The target was an ArnR1-like winged helix-turn-helix domain-containing protein from Nitrososphaeria, possibly a single domain of it. Its site comprised several helices and their adjoining loops, and the binder was a 93-residue minibinder. All structures and binding effects described here were predicted by computation, and none was measured.

Target sequence: MNREPINEDINPIYLNVAITESILLACIKGSSFSEIEFHIPRIIPTSKAVLRKYMHHLINNSFISYNRIRKVYLIEANGWDLLYSIYSQRESLVSDYADLIIKVESNNYDLEYQDKRTGST

Starting binder sequence: MSEKEKEKEKRARASKSFHLDTLSAALKQLERQAKEEEEGEEEEEEVERAVRTIRGLMAAEEEESIYEAFRRLFAVMRERRQRRRRRRRRRRR

This is the structural model for those sequences.
């Protein structure tokens, strides 16, 4: 078998827009993970495990970074681009904010609605 | 059925209120950052106008206008960051 495992840098990452935006906003002033765990679930239902996964994705893509001196997470240049892309792509009439997903692929950020169709009959 | 939808709307309203508080805190921080990074009065005025506009829209609860105003502010802050990077790369004497 000659197929190389290409698992990480090429695969798109799908992030819930409400969770992502909320974390990025909190990281403008700087937030500890404890502060994020307190505030984000009050904006949109989510778990500690999901938030930790989001933090890893955001850090790995350089959207946020950890500042050891202030002991907080801070938004980075890529995070500003992501935040701008989220705000610029959101349609003015969108009322189902919690259902939006952003596809992150090699610095390309596309908003999509989460597919809620089920096979029920 | 209708009761379940009313409860969902109530939670969405509370969530929106908390989201607006988060935006307000971010707005305050952006205003502070613009003052710290001040190297031109025109750049500071642009941010200050945007912040004032957003605060007015928040008080009036104009949700779609709030979102558009933040989009403009974030673009301004991104451009300021890019300008600062170009200035740092230039040799100064």
């Amino acid at each position: 078998m000659n197929r190389e495992p290409i698992n990480e840098d090429i695969n798109p990452i799908y992030l819930n827009v409400a969770i992502t935006e909320s974390i990025l906003l909190a990281c403008i002033k700087g937030s500890s993970f404890s502060e994020i765990e307190f505030h984000i679930p009050r904006i949109i239902p989510t778990s500690k495990a999901v938030l930790r996964k989001y933090m890893h994705h955001l850090i790995n893509n350089s959207f946020i970074s950890y500042n050891r001196i202030r002991k907080v997470y801070l938004i980075e240049a890529n995070g500003w681009d992501l935040l701008y892309s989220i705000y610029s792509q959101r349609e003015s009439l969108v009322s189902d904010y919690a259902d939006l997903i952003i596809k992150v692929e090699s610095n390309n950020y596309d908003l999509e609605y989460q597919d809620k169709r089920t096979g029920s009959t | 059925m209708s009761e379940k939808e009313k409860e969902k709307e109530k939670r969405a309203r509370a969530s929106k209120s908390f989201h607006l508080d988060t935006l307000s805190a971010a707005l305050k921080q952006l205003e502070r950052q613009a003052k710290e990074e001040e190297e031109g009065e025109e750049e500071e005025e642009e941010v200050e106008r945007a912040v004032r506009t957003i605060r007015g829209l928040m008080a009036a609860e104009e949700e779609e206008s709030i979102y558009e105003a933040f989009r403009r502010l974030f673009a301004v802050m991104r451009e300021r960051r890019q300008r600062r990077r170009r200035r740092r790369r230039r040799r100064r004497r």

In the starting model, which formed the initial baseline, binder helix 1 lay against target L25, I28 and I43, while helix 3 covered target W80, D81, Y84 and Y87.

Once Y67F+R71Y was introduced, the predicted interaction weakened greatly. Binder Y67 had rested against target Y87 and R90, and R71 against target Y84, Y87 and S88. The mutant could not be placed reliably, so the cost of removing a hydroxyl could not be separated from that of replacing a flexible cation with a ring.

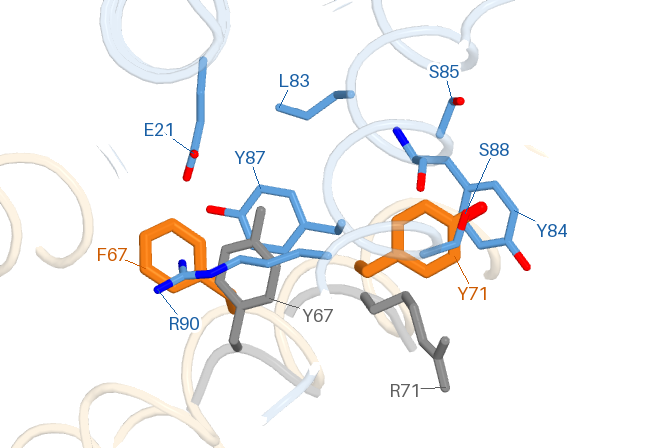
Y67F+R71Y laid onto the earlier pose near target Y84, Y87 and R90, with old side chains gray, new ones orange and target residues blue. Each close-up shows one of several predicted models, with close polar atoms joined by dashes; some don't hold up in repeat predictions, and the text doesn't count them.

The E9R+F70S mutant was predicted to engage the target far more strongly and became the baseline. Position 9 made no stable contact before or after, and serine, like phenylalanine, touched target Y87. The pose shifted: binder R11 reached target P45, and F18 left target R42 for L25 and A26, while binder H19 and L23 lost contacts with target Y97 and L25, respectively. Removing the bulky ring may have let the helices settle differently, although neither substitution was tested alone.

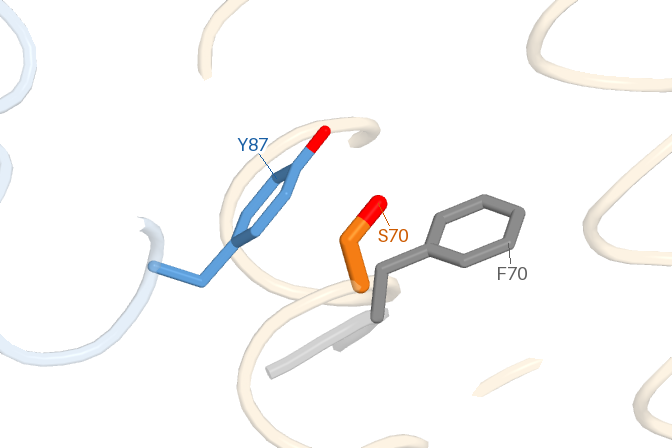
F70S beside target Y87.

With R11G+R81K, the modelled interaction was undermined. Glycine gave up the packing of binder R11 on target R42, I43 and P45, and lysine lay against target A77 and W80 without the arginine's salt bridge to target D81. Either loss may have outweighed the hydrogen bonds that binder Y67 gained to the target backbone as the pose moved.

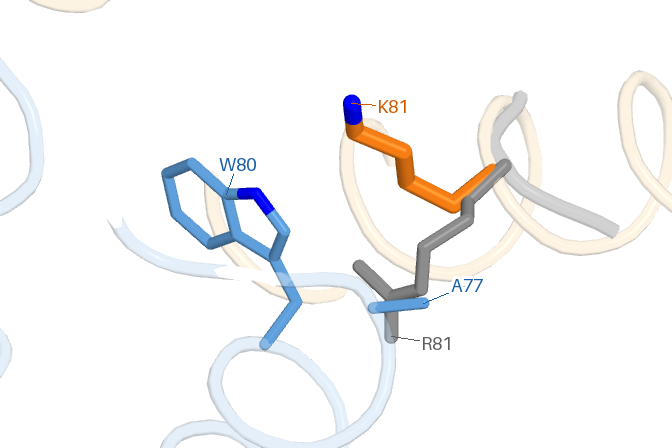
R81K near target A77 and W80, with the old binder laid onto the new pose.

T22L+E64S amounted to a large loss in predicted binding. Position 64 had no lasting contact in either form. Leucine 22 kept the threonine's contact with target L25 but exchanged target I28 for A26, and binder F18 lost target L25, suggesting that the larger side chain crowded its neighbor.

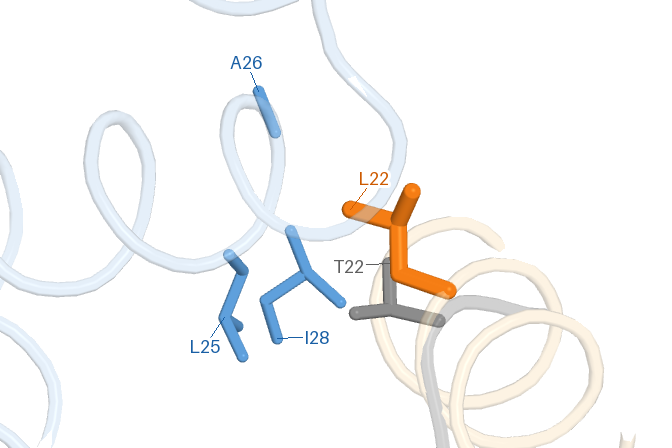
T22L among target L25, A26 and I28.

F18Y+Q29R was computed to be unfavorable. Tyrosine retained target A26 and I43 but traded L25 for H39, perhaps because its hydroxyl suited the nonpolar patch poorly. Binder R29 hydrogen-bonded to the backbone of target I28, which glutamine had only grazed, yet the pair was rejected.

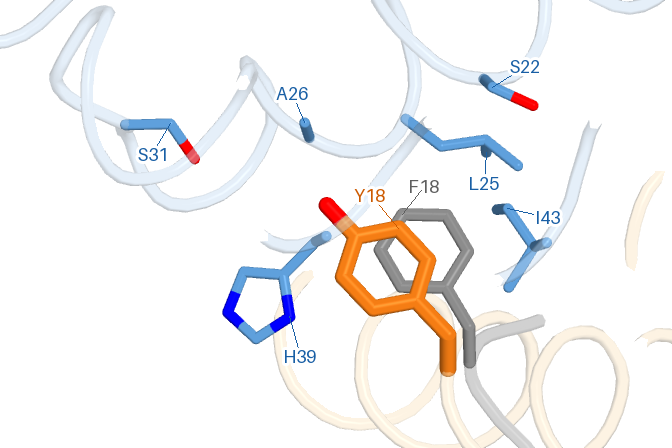
F18Y near target L25, A26, H39 and I43.

After R11S+E64I was introduced, the predicted interaction persisted essentially unaltered, and the baseline was kept. Serine replaced the arginine's packing on target R42, I43 and P45 with a hydrogen bond to the R42 backbone, and binder Y67 gained backbone hydrogen bonds to target Y87 and R90, possibly in compensation. Position 64 remained unengaged.

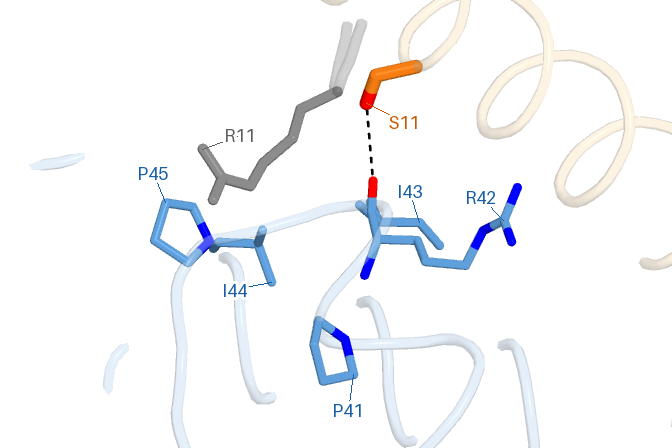
R11S beside target R42, I43 and P45.

The H19D+E64L mutant was expected to bind far less strongly than the baseline and yielded no dependable pose. Binder H19 had packed against target L25 and Y87 and hydrogen-bonded to the latter. Since position 64 had just tolerated a similar hydrophobic residue, aspartate was the likelier cause, placing a short, charged side chain on a largely nonpolar surface near target E21.

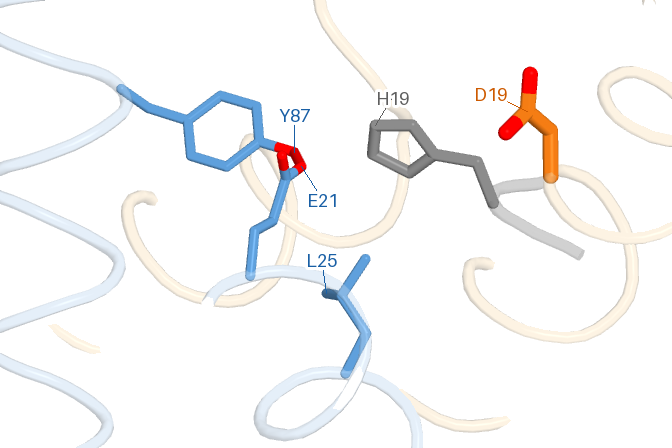
H19D laid onto the earlier pose near target E21, L25 and Y87.

With R11I+E63Y, the modelled interaction was preserved, and the baseline stood. Isoleucine kept only target I43 of the arginine's partners, while tyrosine 63 formed a hydrogen bond to target R90 where glutamate had made no firm contact. Position 11 thus appeared not to require a positive charge.

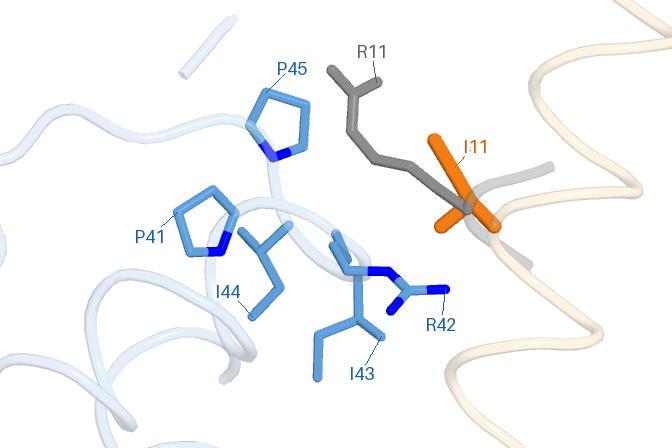
R11I beside target R42, I43 and P45.

A14N+R71W was of little consequence for predicted binding and was not retained. Asparagine hydrogen-bonded to the backbone of target R42, which alanine had merely brushed. Tryptophan kept the arginine's contact with target Y87 and extended to target S88 and E91, hydrogen-bonding to S88. Position 71 could therefore accommodate a ring, though the added contacts brought no evident benefit.

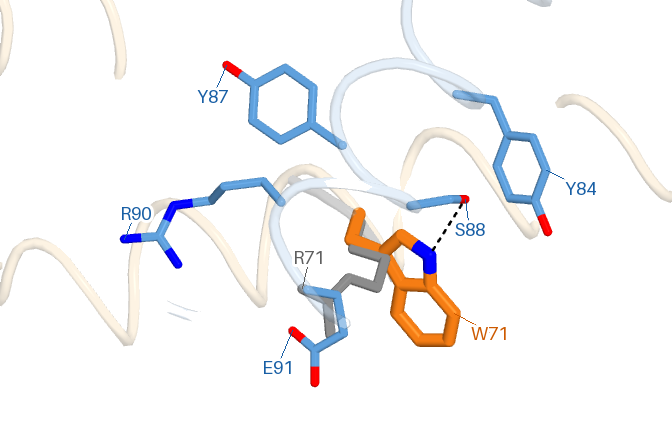
R71W near target Y87, S88 and E91.

S15I+F18G was computed to be strongly unfavorable. Isoleucine, like serine, lay against target I43, but glycine abandoned the packing of binder F18 on target L25, A26 and I43. The lost hydrophobic burial, together with glycine's poor helix propensity, offered the most plausible explanation.

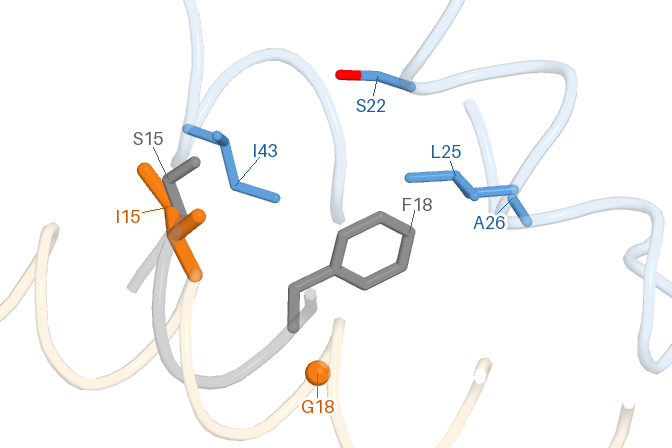
S15I+F18G facing target L25, A26 and I43.

Once S15T+R78L was introduced, the predicted interaction weakened. Threonine only skimmed target I43, on which serine had packed. Leucine kept the arginine's contact with target Y84 and added target W80 and D81, but a nonpolar group beside that carboxylate may have been a poor match. The two effects were not separated.

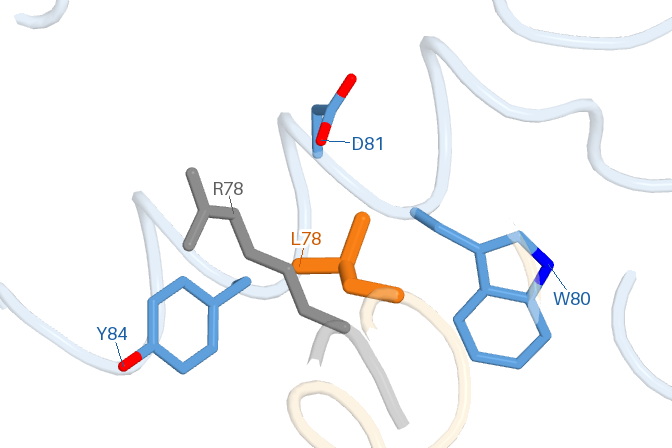
R78L near target W80, D81 and Y84.

The A14S+E64Q mutant was predicted to engage the target about as strongly as the baseline, which was kept. Serine only grazed target R42, much as alanine had grazed R42 and I43, and position 64 again made no stable contact, consistent with both being peripheral.

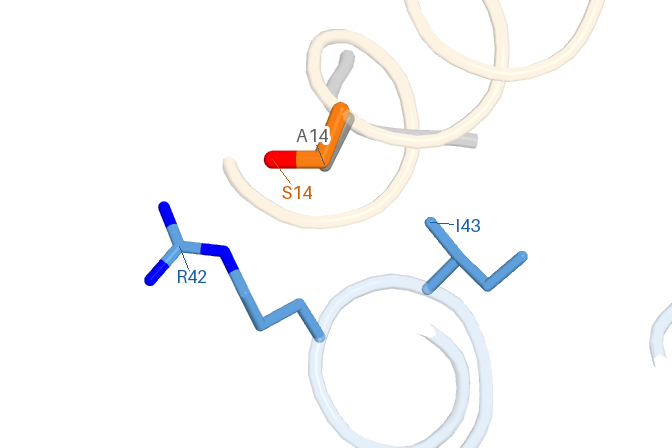
A14S beside target R42 and I43.

With F74M+R81H, the modelled interaction was severely undermined. Methionine touched the same target residues as phenylalanine (W80, L83, Y84 and Y87), although a flexible chain may have filled this aromatic pocket less well. Histidine hydrogen-bonded to target W80 but lost the salt bridge to target D81, which binder R78 took over. The contacts alone did not explain so large a decline.

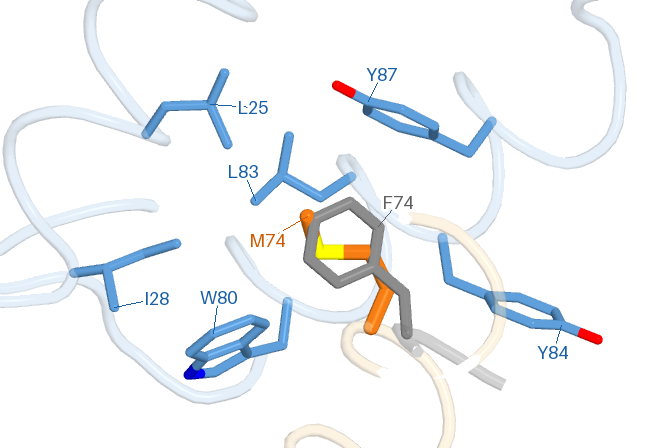
F74M among target W80, L83, Y84 and Y87.

R71K+R78H represented a gain in predicted binding and was carried forward as the baseline. Lysine packed against target Y87 as arginine had. Histidine 78 retained target Y84 and added a hydrogen bond to target D81, a polar pairing that leucine could not offer. This may have accounted for the gain, though it was not isolated.

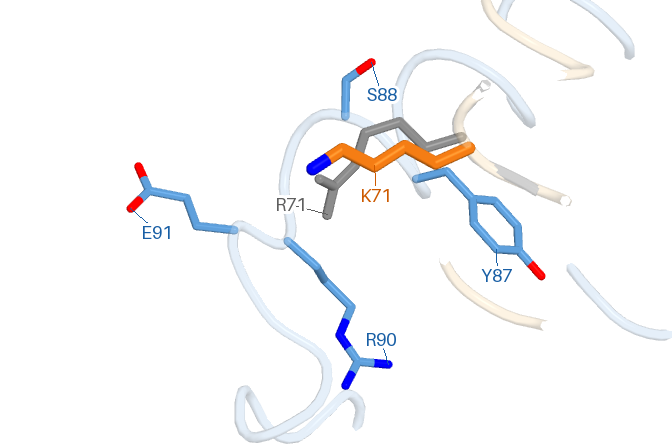
R71K near target Y87, S88 and E91.

R11E+R81K was computed to be highly unfavorable. Binder R11 had hydrogen-bonded to the backbone of target P41 and packed on target I43 and P45, whereas glutamate scarcely reached target R42. Lysine kept the salt bridge to target D81 but lost target W80. Like glycine, and unlike the tolerated serine and isoleucine, glutamate left this target segment largely unattended; both declines, however, also involved R81K.

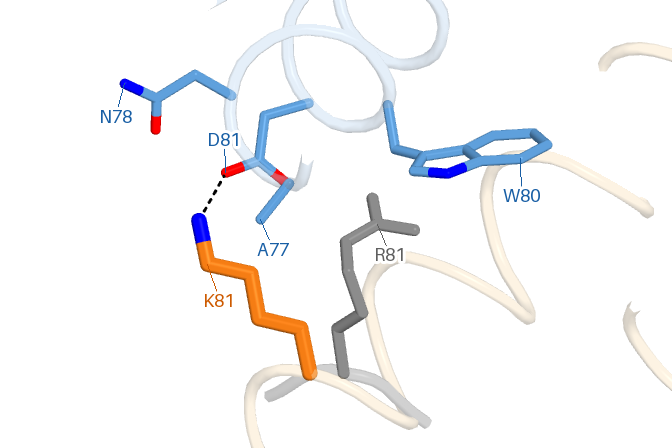
R81K near target A77, W80 and D81.

After A25G+E63M was introduced, the predicted interaction was effectively unchanged, and the baseline remained. Glycine, like alanine, only brushed target I28 and K29, and methionine lost the glutamate's marginal contact with target L93. Binder H19 moved its hydrogen bond from target Y87 to E21 at no apparent net cost.

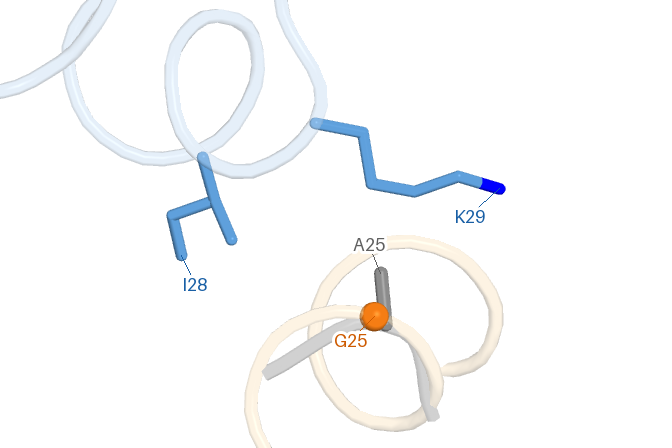
A25G beside target I28 and K29.

The A14Y+R80F mutant was expected to bind about as strongly as the baseline and was set aside. Tyrosine hydrogen-bonded to target H39 and packed against target R42 and I43, which alanine had hardly reached, but binder S15 lost target I43, perhaps offsetting this. Binder position 80 stayed out of contact.

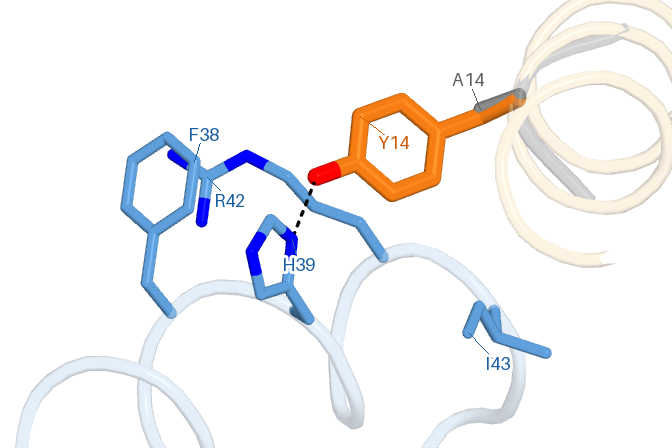
A14Y near target H39, R42 and I43.

With K71M+F74R, the modelled interaction was gravely undermined, and no reliable pose emerged. Binder K71 had rested on target Y87, and F74 among target L25, W80, L83, Y84 and Y87. Burying a charge in that hydrophobic pocket was the probable cause, although a contribution from methionine could not be excluded.

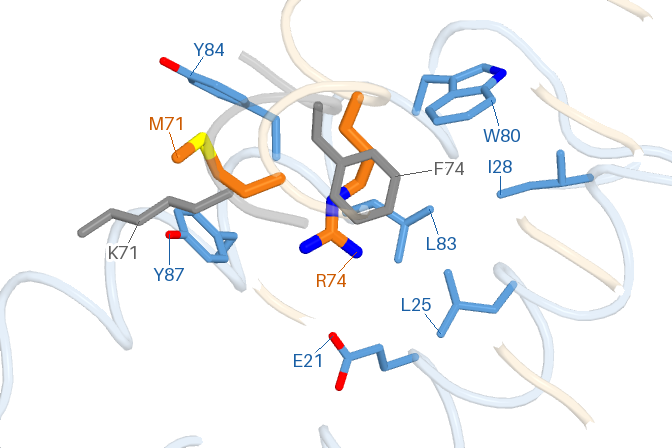
K71M+F74R near target L25, W80, L83, Y84 and Y87.

The best design overall carried E9R+F70S+R71K+R78H. It had a confidently modelled interface and was predicted to bind far better than the starting design.

Final binder sequence: MSEKEKEKRKRARASKSFHLDTLSAALKQLERQAKEEEEGEEEEEEVERAVRTIRGLMAAEEEESIYEASKRLFAVMHERRQRRRRRRRRRRR

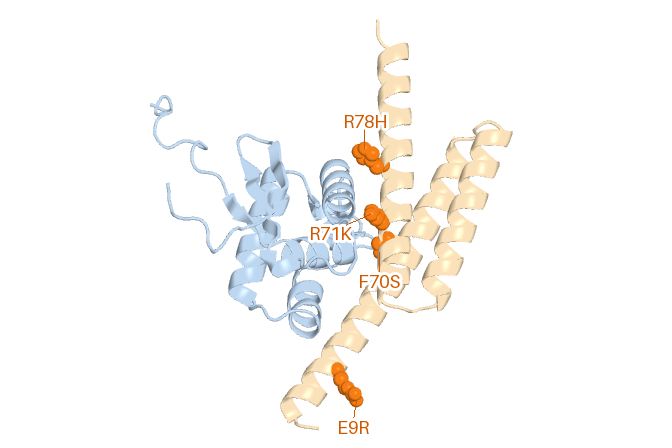
The final complex, with the target pale blue, the binder pale orange and side chains that differ from the start as orange spheres.

Bearing in mind that all substitutions were paired, the predictions favored a binder with two phenylalanine anchors: F18 against target L25, A26 and I43, and F74 in the pocket lined by target L25, W80, L83, Y84 and Y87. On binder helix 1, they favored small residues at 15 and 22, histidine at 19, and a side chain at 11 able to engage the target segment from P41 to P45. On helix 3, they favored Y67, a small S70 and K71 around target Y87, with H78 and R81 as polar partners for target D81. Binder positions 14, 25, 63 and 80 appeared permissive, and 64 made no stable contact, while additional peripheral contacts brought no clear gain. The predictions argued against replacing either anchor or R81, enlarging position 15 or 22, and placing charge in the hydrophobic center at 19 or 74.